The target is the T9SS type A sorting domain-containing protein from candidate division TA06 bacterium.

Target sequence: MGQNAPNPFKQLTTINYQLPQAGQVSLKIYNIAGQAVRTLVDEDKKVGSYEVVWDGKDESGQAVATGVYLYQIKAGKQGDIKKMIMLK

Starting antibody Fv, numbered sequentially along each chain: VH: QVQLQQSGAELVRPGTSVKISCKASGYPMSRLLIGWVKQRPGHGLEWIGDIMAKLGFINYNEKFKGKATLTADTSSSTAYMQLSSLTSEDSAVYFCATEYGDSYYWGQGTTLTVSS VL: DIQMTQSSSSFSVSLGDRTTITCKASEDVYKLVAWFQQKPGNAPRLLISGDNKLATGVPSRFSGSGSGKDYTLSITSLQTEDVATYYCQQQASDHVTFGGGTKLEIK

Predicted starting complex, target first:
Amino acid sequence: MGQNAPNPFKQLTTINYQLPQAGQVSLKIYNIAGQAVRTLVDEDKKVGSYEVVWDGKDESGQAVATGVYLYQIKAGKQGDIKKMIMLK
Amino acid sequence: QVQLQQSGAELVRPGTSVKISCKASGYPMSRLLIGWVKQRPGHGLEWIGDIMAKLGFINYNEKFKGKATLTADTSSSTAYMQLSSLTSEDSAVYFCATEYGDSYYWGQGTTLTVSS
Amino acid sequence: DIQMTQSSSSFSVSLGDRTTITCKASEDVYKLVAWFQQKPGNAPRLLISGDNKLATGVPSRFSGSGSGKDYTLSITSLQTEDVATYYCQQQASDHVTFGGGTKLEIK
């Protein structure tokens, strides 16, 4: 999974990831208190390369606070996690 | 409110390793983004890295890769920093810190003295 | 990494005077600058959080300002308890950095 771009971001950021084998993929955004604020991917996917966009909004559609967020992908045995910076 | 309690002062020989602890209360340590900071006289504050154990997130300042290792024990609500191959350059006060809510919480500091 | 530069390492100020401490970033940090106060033997204390916001419990004689690369901490009506070292910090990248610190002394 690549670093989100742009980073920092104000409105939209793109996260790229590769899936080397088919399976369930989960991609979630967490705040610095470890709370999930958004699920971007939660589905079965085939082998391939993917892009997903985050609009900086939580599950209720409200803009999240400015600051540090973590995004984590889980795909079978594989996982990755990175830090991103949200601007207001 | 979060409270961070660090282990006590250490006096160690060059070439050895030391492990500094940071115990969190008031919120689960594994959910906190725990940062580690070095302070030497004349060098100010240097960020070493941070860890969020719940998500398996660890990030290091390149300067401290190979020197510092960040770990955590969720059952004891304690984060750790190990410093390896100690030299006199590693003599400093080390802090753990975290941002929670609109506040910033610091441990009391751990003084490390590396002497021959 | 983003460098944070505090051009003055120390200066003396009279009680009751206004003073400012500056911090310059090597690139835009989008107001994600915090200011910390530290007295000898103690951990740092947050004064100003991101977006120039005064932290809870901090006297209103402290204020933050700035945008882009240039940030200031202002202290009006300087008190004896304000004698300390002040650090700026940025969190605009995945690597946190601090300024070198500015020590305030009473003239």
């Amino acid at each position: 999974m690549g670093q989100n771009a742009p980073n920092p971001f104000k409105q939209l950021t793109t996260i790229n990831y590769q899936l080397p084998q088919a399976g369930q993929v989960s991609l979630k955004i967490y705040n610095i208190a470890g709370q999930a604020v958004r699920t971007l991917v939660d589905e079965d996917k085939k082998v391939g390369s993917y892009e997903v966009v985050w609009d900086g909004k939580d599950e209720s559609g409200q803009a999240v606070a400015t600051g540090v967020y973590l995004y984590q992908i889980k795909a079978g045995k594989q996982g990755d996690i990175k830090k991103m910076i949200m601007l207001k | 409110q979060v409270q961070l309690q660090q282990s006590g002062a250490e006096l160690v020989r060059p070439g050895t390793s030391v492990k500094i602890s940071c115990k969190a209360s008031g919120y689960p340590m594994s959910r906190l983004l725990i940062g580690w900071v070095k302070q030497r006289p004349g060098h100010g504050l240097e960020w070493i890295g941070d860890i969020m154990a719940k998500l398996g997130f660890i990030n290091y300042n390149e300067k401290f890769k190979g020197k510092a290792t960040l770990t955590a024990d969720t059952s004891s609500s304690t984060a750790y920093m190990q410093l390896s191959s100690l030299t006199s350059e590693d003599s400093a006060v080390y802090f753990c810190a975290t941002e929670y809510g609109d506040s910033y919480y610091w441990g009391q500091g751990t003084t490390l003295t590396v002497s021959s | 990494d983003i460098q944070m530069t505090q051009s003055s390492s120390s200066f003396s100020v009279s009680l009751g005077d206004r003073t400012t401490i500056t911090c310059k970033a090597s690139e835009d940090v989008y107001k994600l600058v915090a200011w910390f106060q530290q007295k000898p033997g103690n951990a740092p204390r947050l004064l100003i959080s991101g977006d120039n916001k005064l932290a809870t419990g901090v006297p209103s004689r402290f204020s933050g300002s700035g945008s882009g690369k240039d940030y200031t901490l202002s202290i009006t009506s300087l008190q004896t308890e304000d004698v300390a070292t002040y650090y700026c910090q940025q969190q605009a990248s995945d690597h946190v950095t601090f300024g070198g610190g500015t020590k305030l002394e009473i003239k």

All structures and changes in binding described here are predictions, not measurements.

## Round 1: heavy M52K

Heavy M52, in CDR-H2, packs against target I32, G34 and L70. The predicted consequence of M52K is greatly weakened binding. The variant cannot be placed on the target with confidence. Lysine is about as long as methionine, but its charged tip is probably costly to bury against this nonpolar patch. The starting design remains the template.

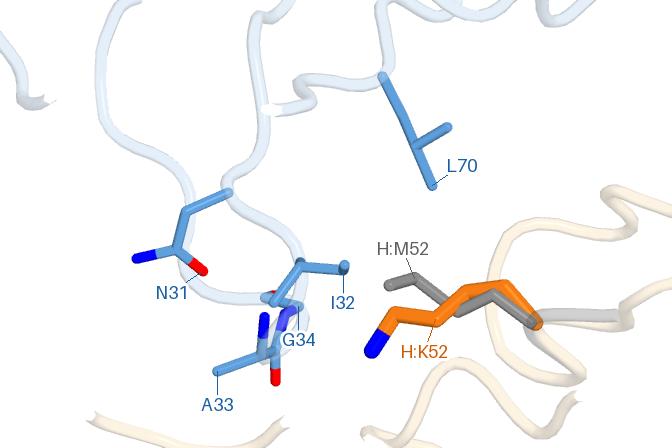
Heavy M52K near target N31, I32, A33, G34 and L70, with the old side chain gray, the new one orange and target residues blue. The close-ups each come from a single predicted structure, whose polar contacts are dashed; only those that persist from model to model count as bonds in the text.

## Round 2: heavy Y27D

Heavy Y27, in CDR-H1, rests on target A33 and hydrogen-bonds to its backbone. With Y27D, predicted binding goes down sharply, and no reliable pose emerges. Aspartate likely falls short of the backbone and offers no ring to cover the alanine. Tyrosine stays.

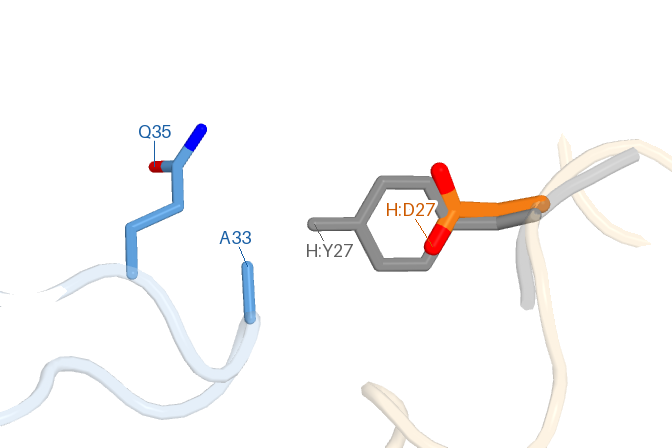
Heavy Y27D with target A33 and Q35.

## Round 3: heavy G56D

Heavy G56, in CDR-H2, only grazes target I81. G56D registers as a possible no-op for predicted affinity. The aspartate makes the same marginal contact, suggesting that a charge at this edge neither helps nor interferes. The template keeps glycine.

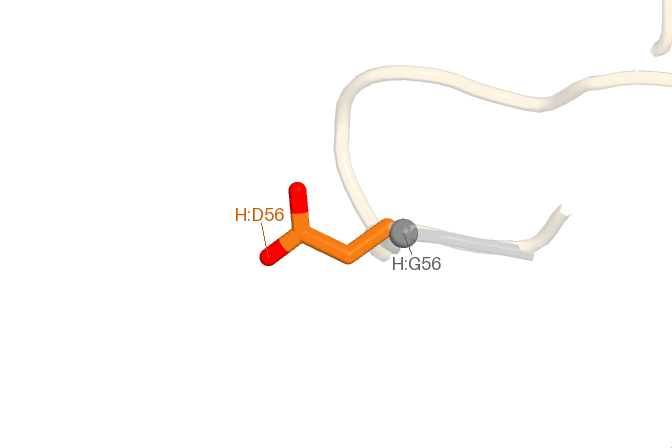
Heavy G56D, with no target residue near enough to draw.

## Round 4: light S93G

Light S93, in CDR-L3, brushes target I85. The binder with S93G is predicted to outbind the template. The glycine backbone hydrogen-bonds to target K83, while heavy D50 loses its salt bridge to that lysine and light D94 stops packing against it. Removing the side chain may let the loop approach closely enough for a backbone bond that outweighs those losses. S93G enters the template.

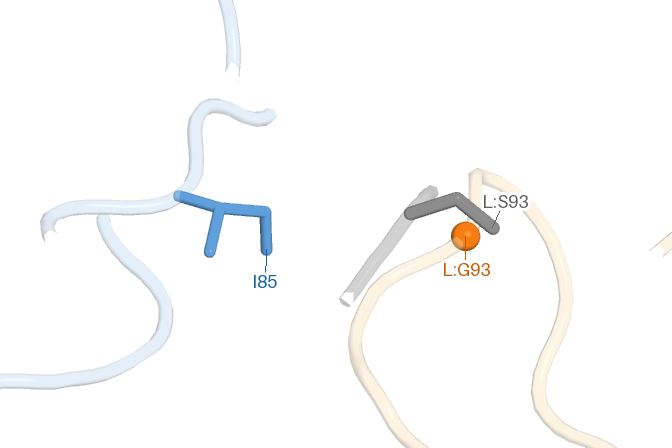
Light S93G with target I85.

## Round 5: heavy L33K

Heavy L33, in CDR-H1, makes only faint contact with target I32. The affinity prediction for L33K is a steep decline from the template. No trustworthy complex is obtained. Despite its slight contact, leucine may fill a closely fitted nonpolar space that cannot accommodate a long, charged side chain. It is retained.

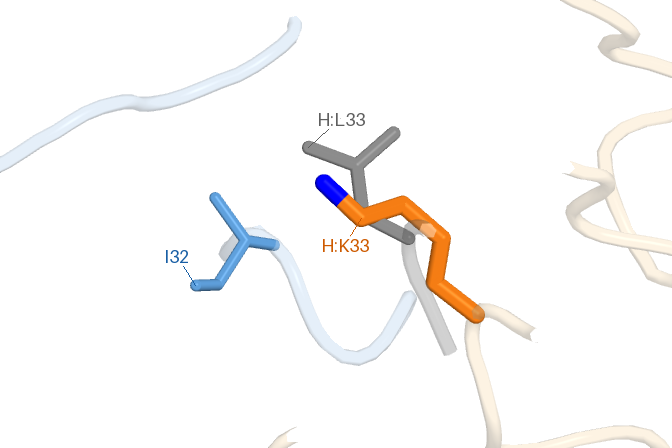
Heavy L33K with target I32.

## Round 6: heavy K54L

Heavy K54, in CDR-H2, hydrogen-bonds to the backbone of target G34. In the model, the consequence of K54L is strengthened binding. Leucine packs against G34 instead, and heavy R31 gains both packing and a further hydrogen bond to that glycine's backbone. Glycine leaves its backbone exposed, so a plausible reading is that leucine covers the surface while arginine takes over the polar role. K54L is carried forward.

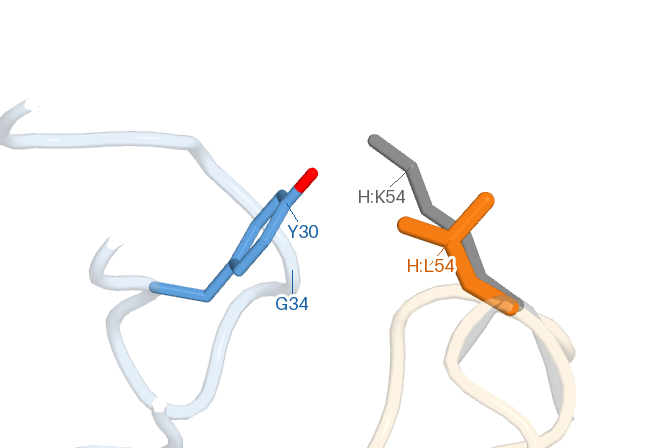
Heavy K54L with target Y30 and G34.

## Round 7: heavy R31Y

Heavy R31, in CDR-H1, now holds target G34 through a backbone-to-backbone hydrogen bond, a side-chain hydrogen bond and packing. Computed binding goes down with R31Y. Tyrosine keeps the packing and the bond between backbones, but loses the side-chain bond. Arginine's flexible reach and hydrogen-bond donors probably suit the glycine carbonyl better. The template is unchanged.

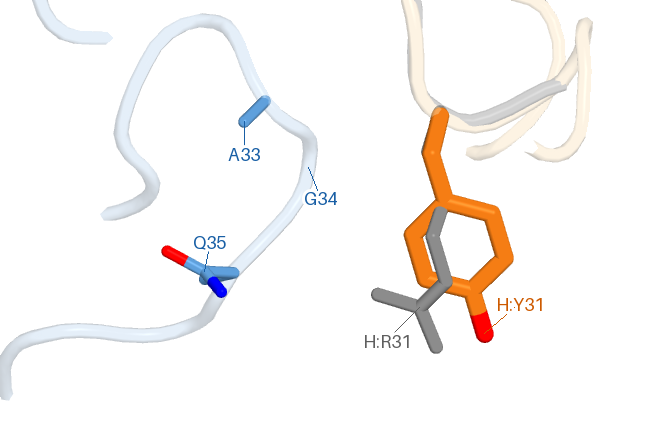
Heavy R31Y with target A33, G34 and Q35.

## Round 8: heavy M29A

Heavy M29, in CDR-H1, has no persistent contact with the target. M29A is flagged for a large predicted affinity loss. Alanine makes no steady contact either, so the contacts do not explain the result. Methionine may support the loop that presents heavy Y27 and R31, and it stays.

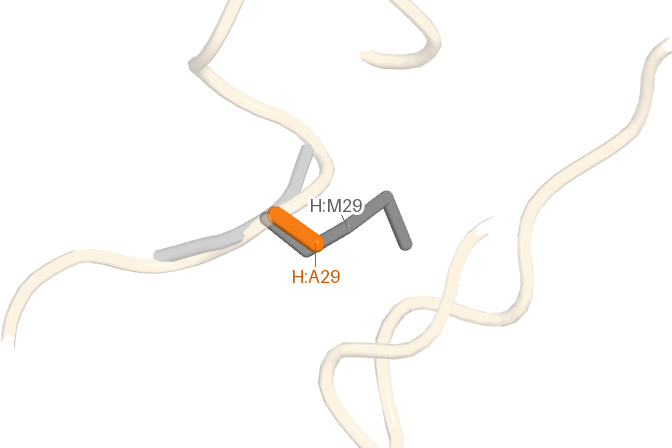
Heavy M29A, with no target residue close enough to show.

## Round 9: heavy E99R

Heavy E99, in CDR-H3, packs against target I32. The binder with E99R is expected to underperform the template. Arginine still packs against I32, leaving no lost contact to account for the decline. Its greater bulk or reversed charge may fit the surroundings less well. Glutamate is kept.

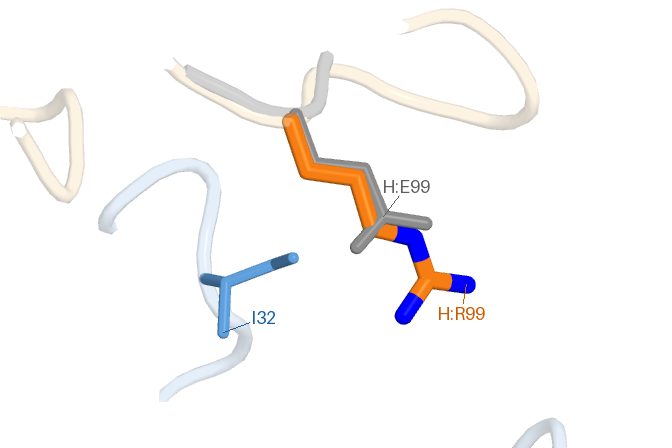
Heavy E99R with target I32.

## Round 10: heavy L55I

Heavy L55, in CDR-H2, lies against target Y30, L70 and I81, and its backbone hydrogen-bonds to target Q72. Modelled affinity with L55I improves on the template. Isoleucine keeps all these contacts and also packs against Q72. Branching nearer the backbone seems to match this largely hydrophobic strand surface better. L55I joins the template.

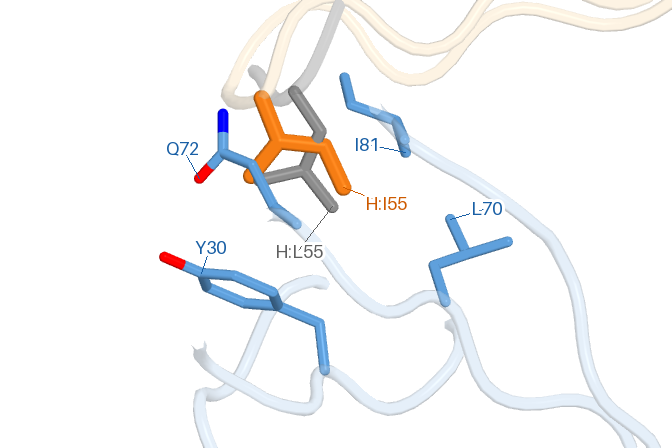
Heavy L55I with target Y30, L70, Q72 and I81.

## Round 11: heavy R31K/light H95I

Heavy R31 packs on target G34 and bonds to it through both backbone and side chain, while light H95, in CDR-L3, skims target K83. The computed consequence of R31K/H95I is weakened binding. Isoleucine remains marginal at K83. Lysine, like tyrosine earlier, preserves the packing and backbone bond but lacks the side-chain bond to G34. This suggests that positive charge alone cannot replace arginine, although the two mutations' effects cannot be separated. Neither is adopted.

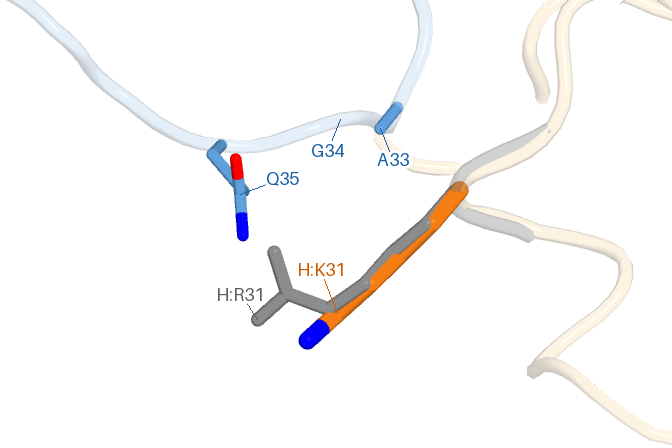
Heavy R31K with target A33, G34 and Q35.

## Round 12: heavy F57Y/light A92T

Heavy F57, in CDR-H2, packs against target L70 and I81, and light A92, in CDR-L3, just reaches target I85. With F57Y/A92T, predicted binding goes up. Tyrosine keeps both ring contacts, and threonine lightly touches target P8 as well as I85. A backbone hydrogen bond to target K83 appears at light Q91 and disappears at light D94. CDR-L3 may be seated more favorably, but neither mutation can be credited alone. Both enter the template.

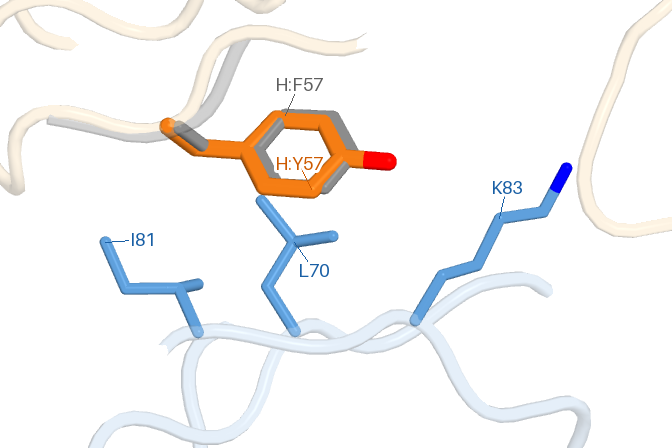
Heavy F57Y with target L70, I81 and K83.

## Round 13: heavy L33I

Heavy L33 sits just within reach of target I32. The prediction flags L33I for a major affinity loss. Isoleucine packs against target I32 and L70, but heavy M52 loses its contact with I32. The new branch may crowd out a more valuable interaction. Together with L33K, this suggests that the position needs leucine's shape and that hydrophobicity alone is insufficient. Leucine stays.

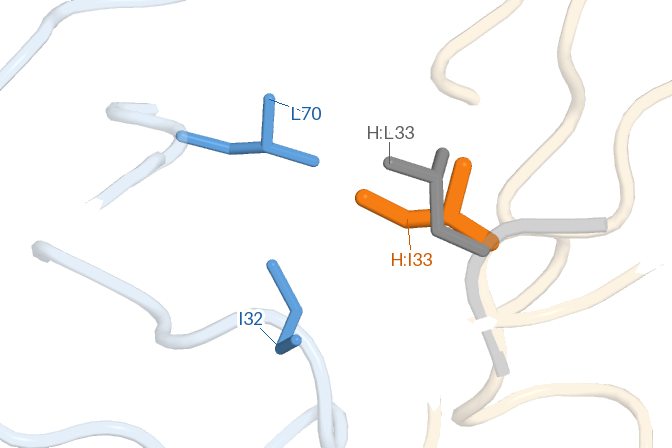
Heavy L33I with target I32 and L70.

## Round 14: light G93I

Light G93 hydrogen-bonds through its backbone to target K83. The binder with G93I is predicted to fall far short of the template. Isoleucine makes no lasting target contact, and light Q91 also loses its bond to K83. The heavy D50 salt bridge to K83 returns and heavy Y57 packs against that lysine, evidently without compensating. As with serine, a side chain here seems to obstruct the close backbone approach. Glycine is retained.

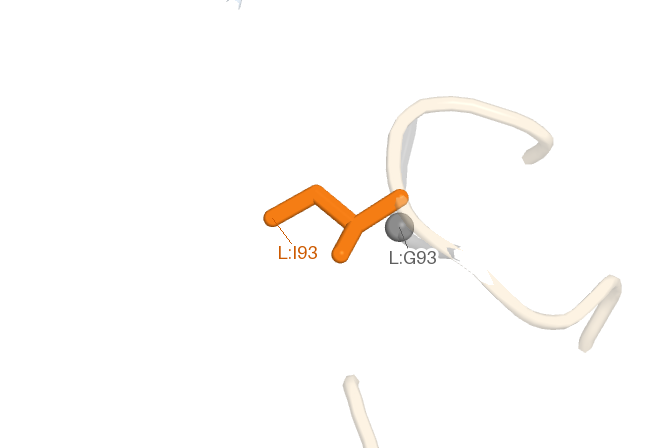
Light G93I, with no target residue near enough to draw.

## Round 15: heavy Y57D

Heavy Y57 covers target L70 and I81. Predicted affinity with Y57D shows a large decline from the template. The variant has no dependable pose. Phenylalanine and tyrosine both supply a broad ring for these hydrophobic residues, whereas aspartate probably leaves them uncovered and puts a charge beside them. Tyrosine stays.

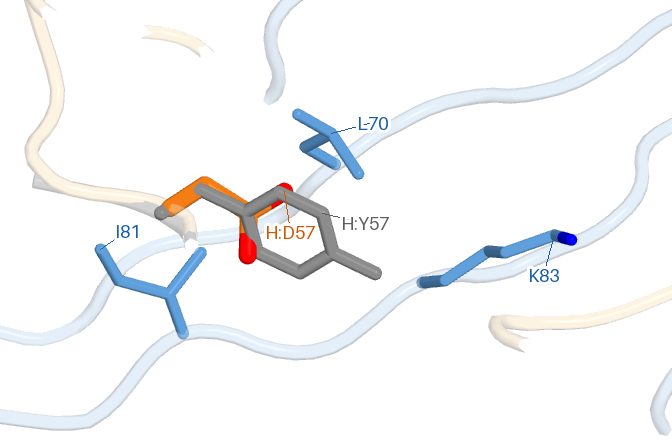
Heavy Y57D laid onto the earlier design's pose, with target L70, I81 and K83.

## The best design

The round 12 template is best overall, carrying heavy K54L/L55I/F57Y and light A92T/S93G. It is predicted to bind far better than the starting design, with a confidently modelled interface.

Final sequence: VH: QVQLQQSGAELVRPGTSVKISCKASGYPMSRLLIGWVKQRPGHGLEWIGDIMALIGYINYNEKFKGKATLTADTSSSTAYMQLSSLTSEDSAVYFCATEYGDSYYWGQGTTLTVSS VL: DIQMTQSSSSFSVSLGDRTTITCKASEDVYKLVAWFQQKPGNAPRLLISGDNKLATGVPSRFSGSGSGKDYTLSITSLQTEDVATYYCQQQTGDHVTFGGGTKLEIK

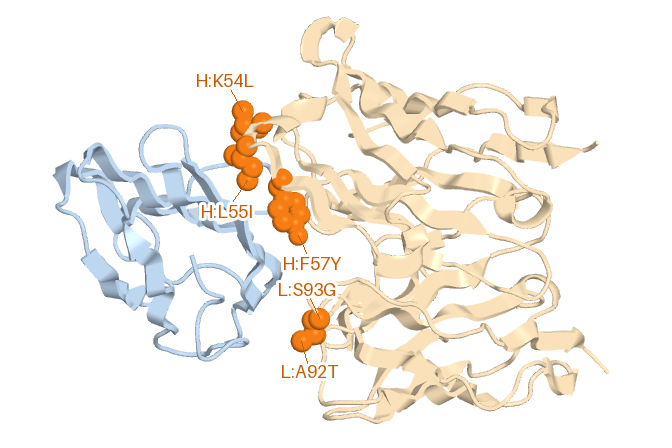
The final complex, with the target pale blue, the binder pale orange and side chains that differ from the start as orange spheres.

## What this target wants

At the target's I32–G34 loop, the predictions favor close packing combined with hydrogen bonds to the backbone. Heavy Y27 and R31 supply both, while heavy M52, L54, E99 and Y100 add packing. On the target strands bearing Y30, L70 and I81, they favor nonpolar cover: methionine at heavy 52, isoleucine at heavy 55 and an aromatic ring at heavy 57.

At target K83, backbone bonds from light Q91 and G93 are favored over the heavy D50 salt bridge, with glycine best among the residues tried at light 93. Light Y30 covers target P8 and L87, though it and heavy Y100 are untested by mutation.

The predictions argue against the charged replacements tried at heavy 27, 33, 52 and 57, arginine at heavy 99, losing the heavy R31 side-chain bond, and bulk at light 93. They also favor keeping heavy M29 and L33, which appear to matter despite little or no direct contact with the target.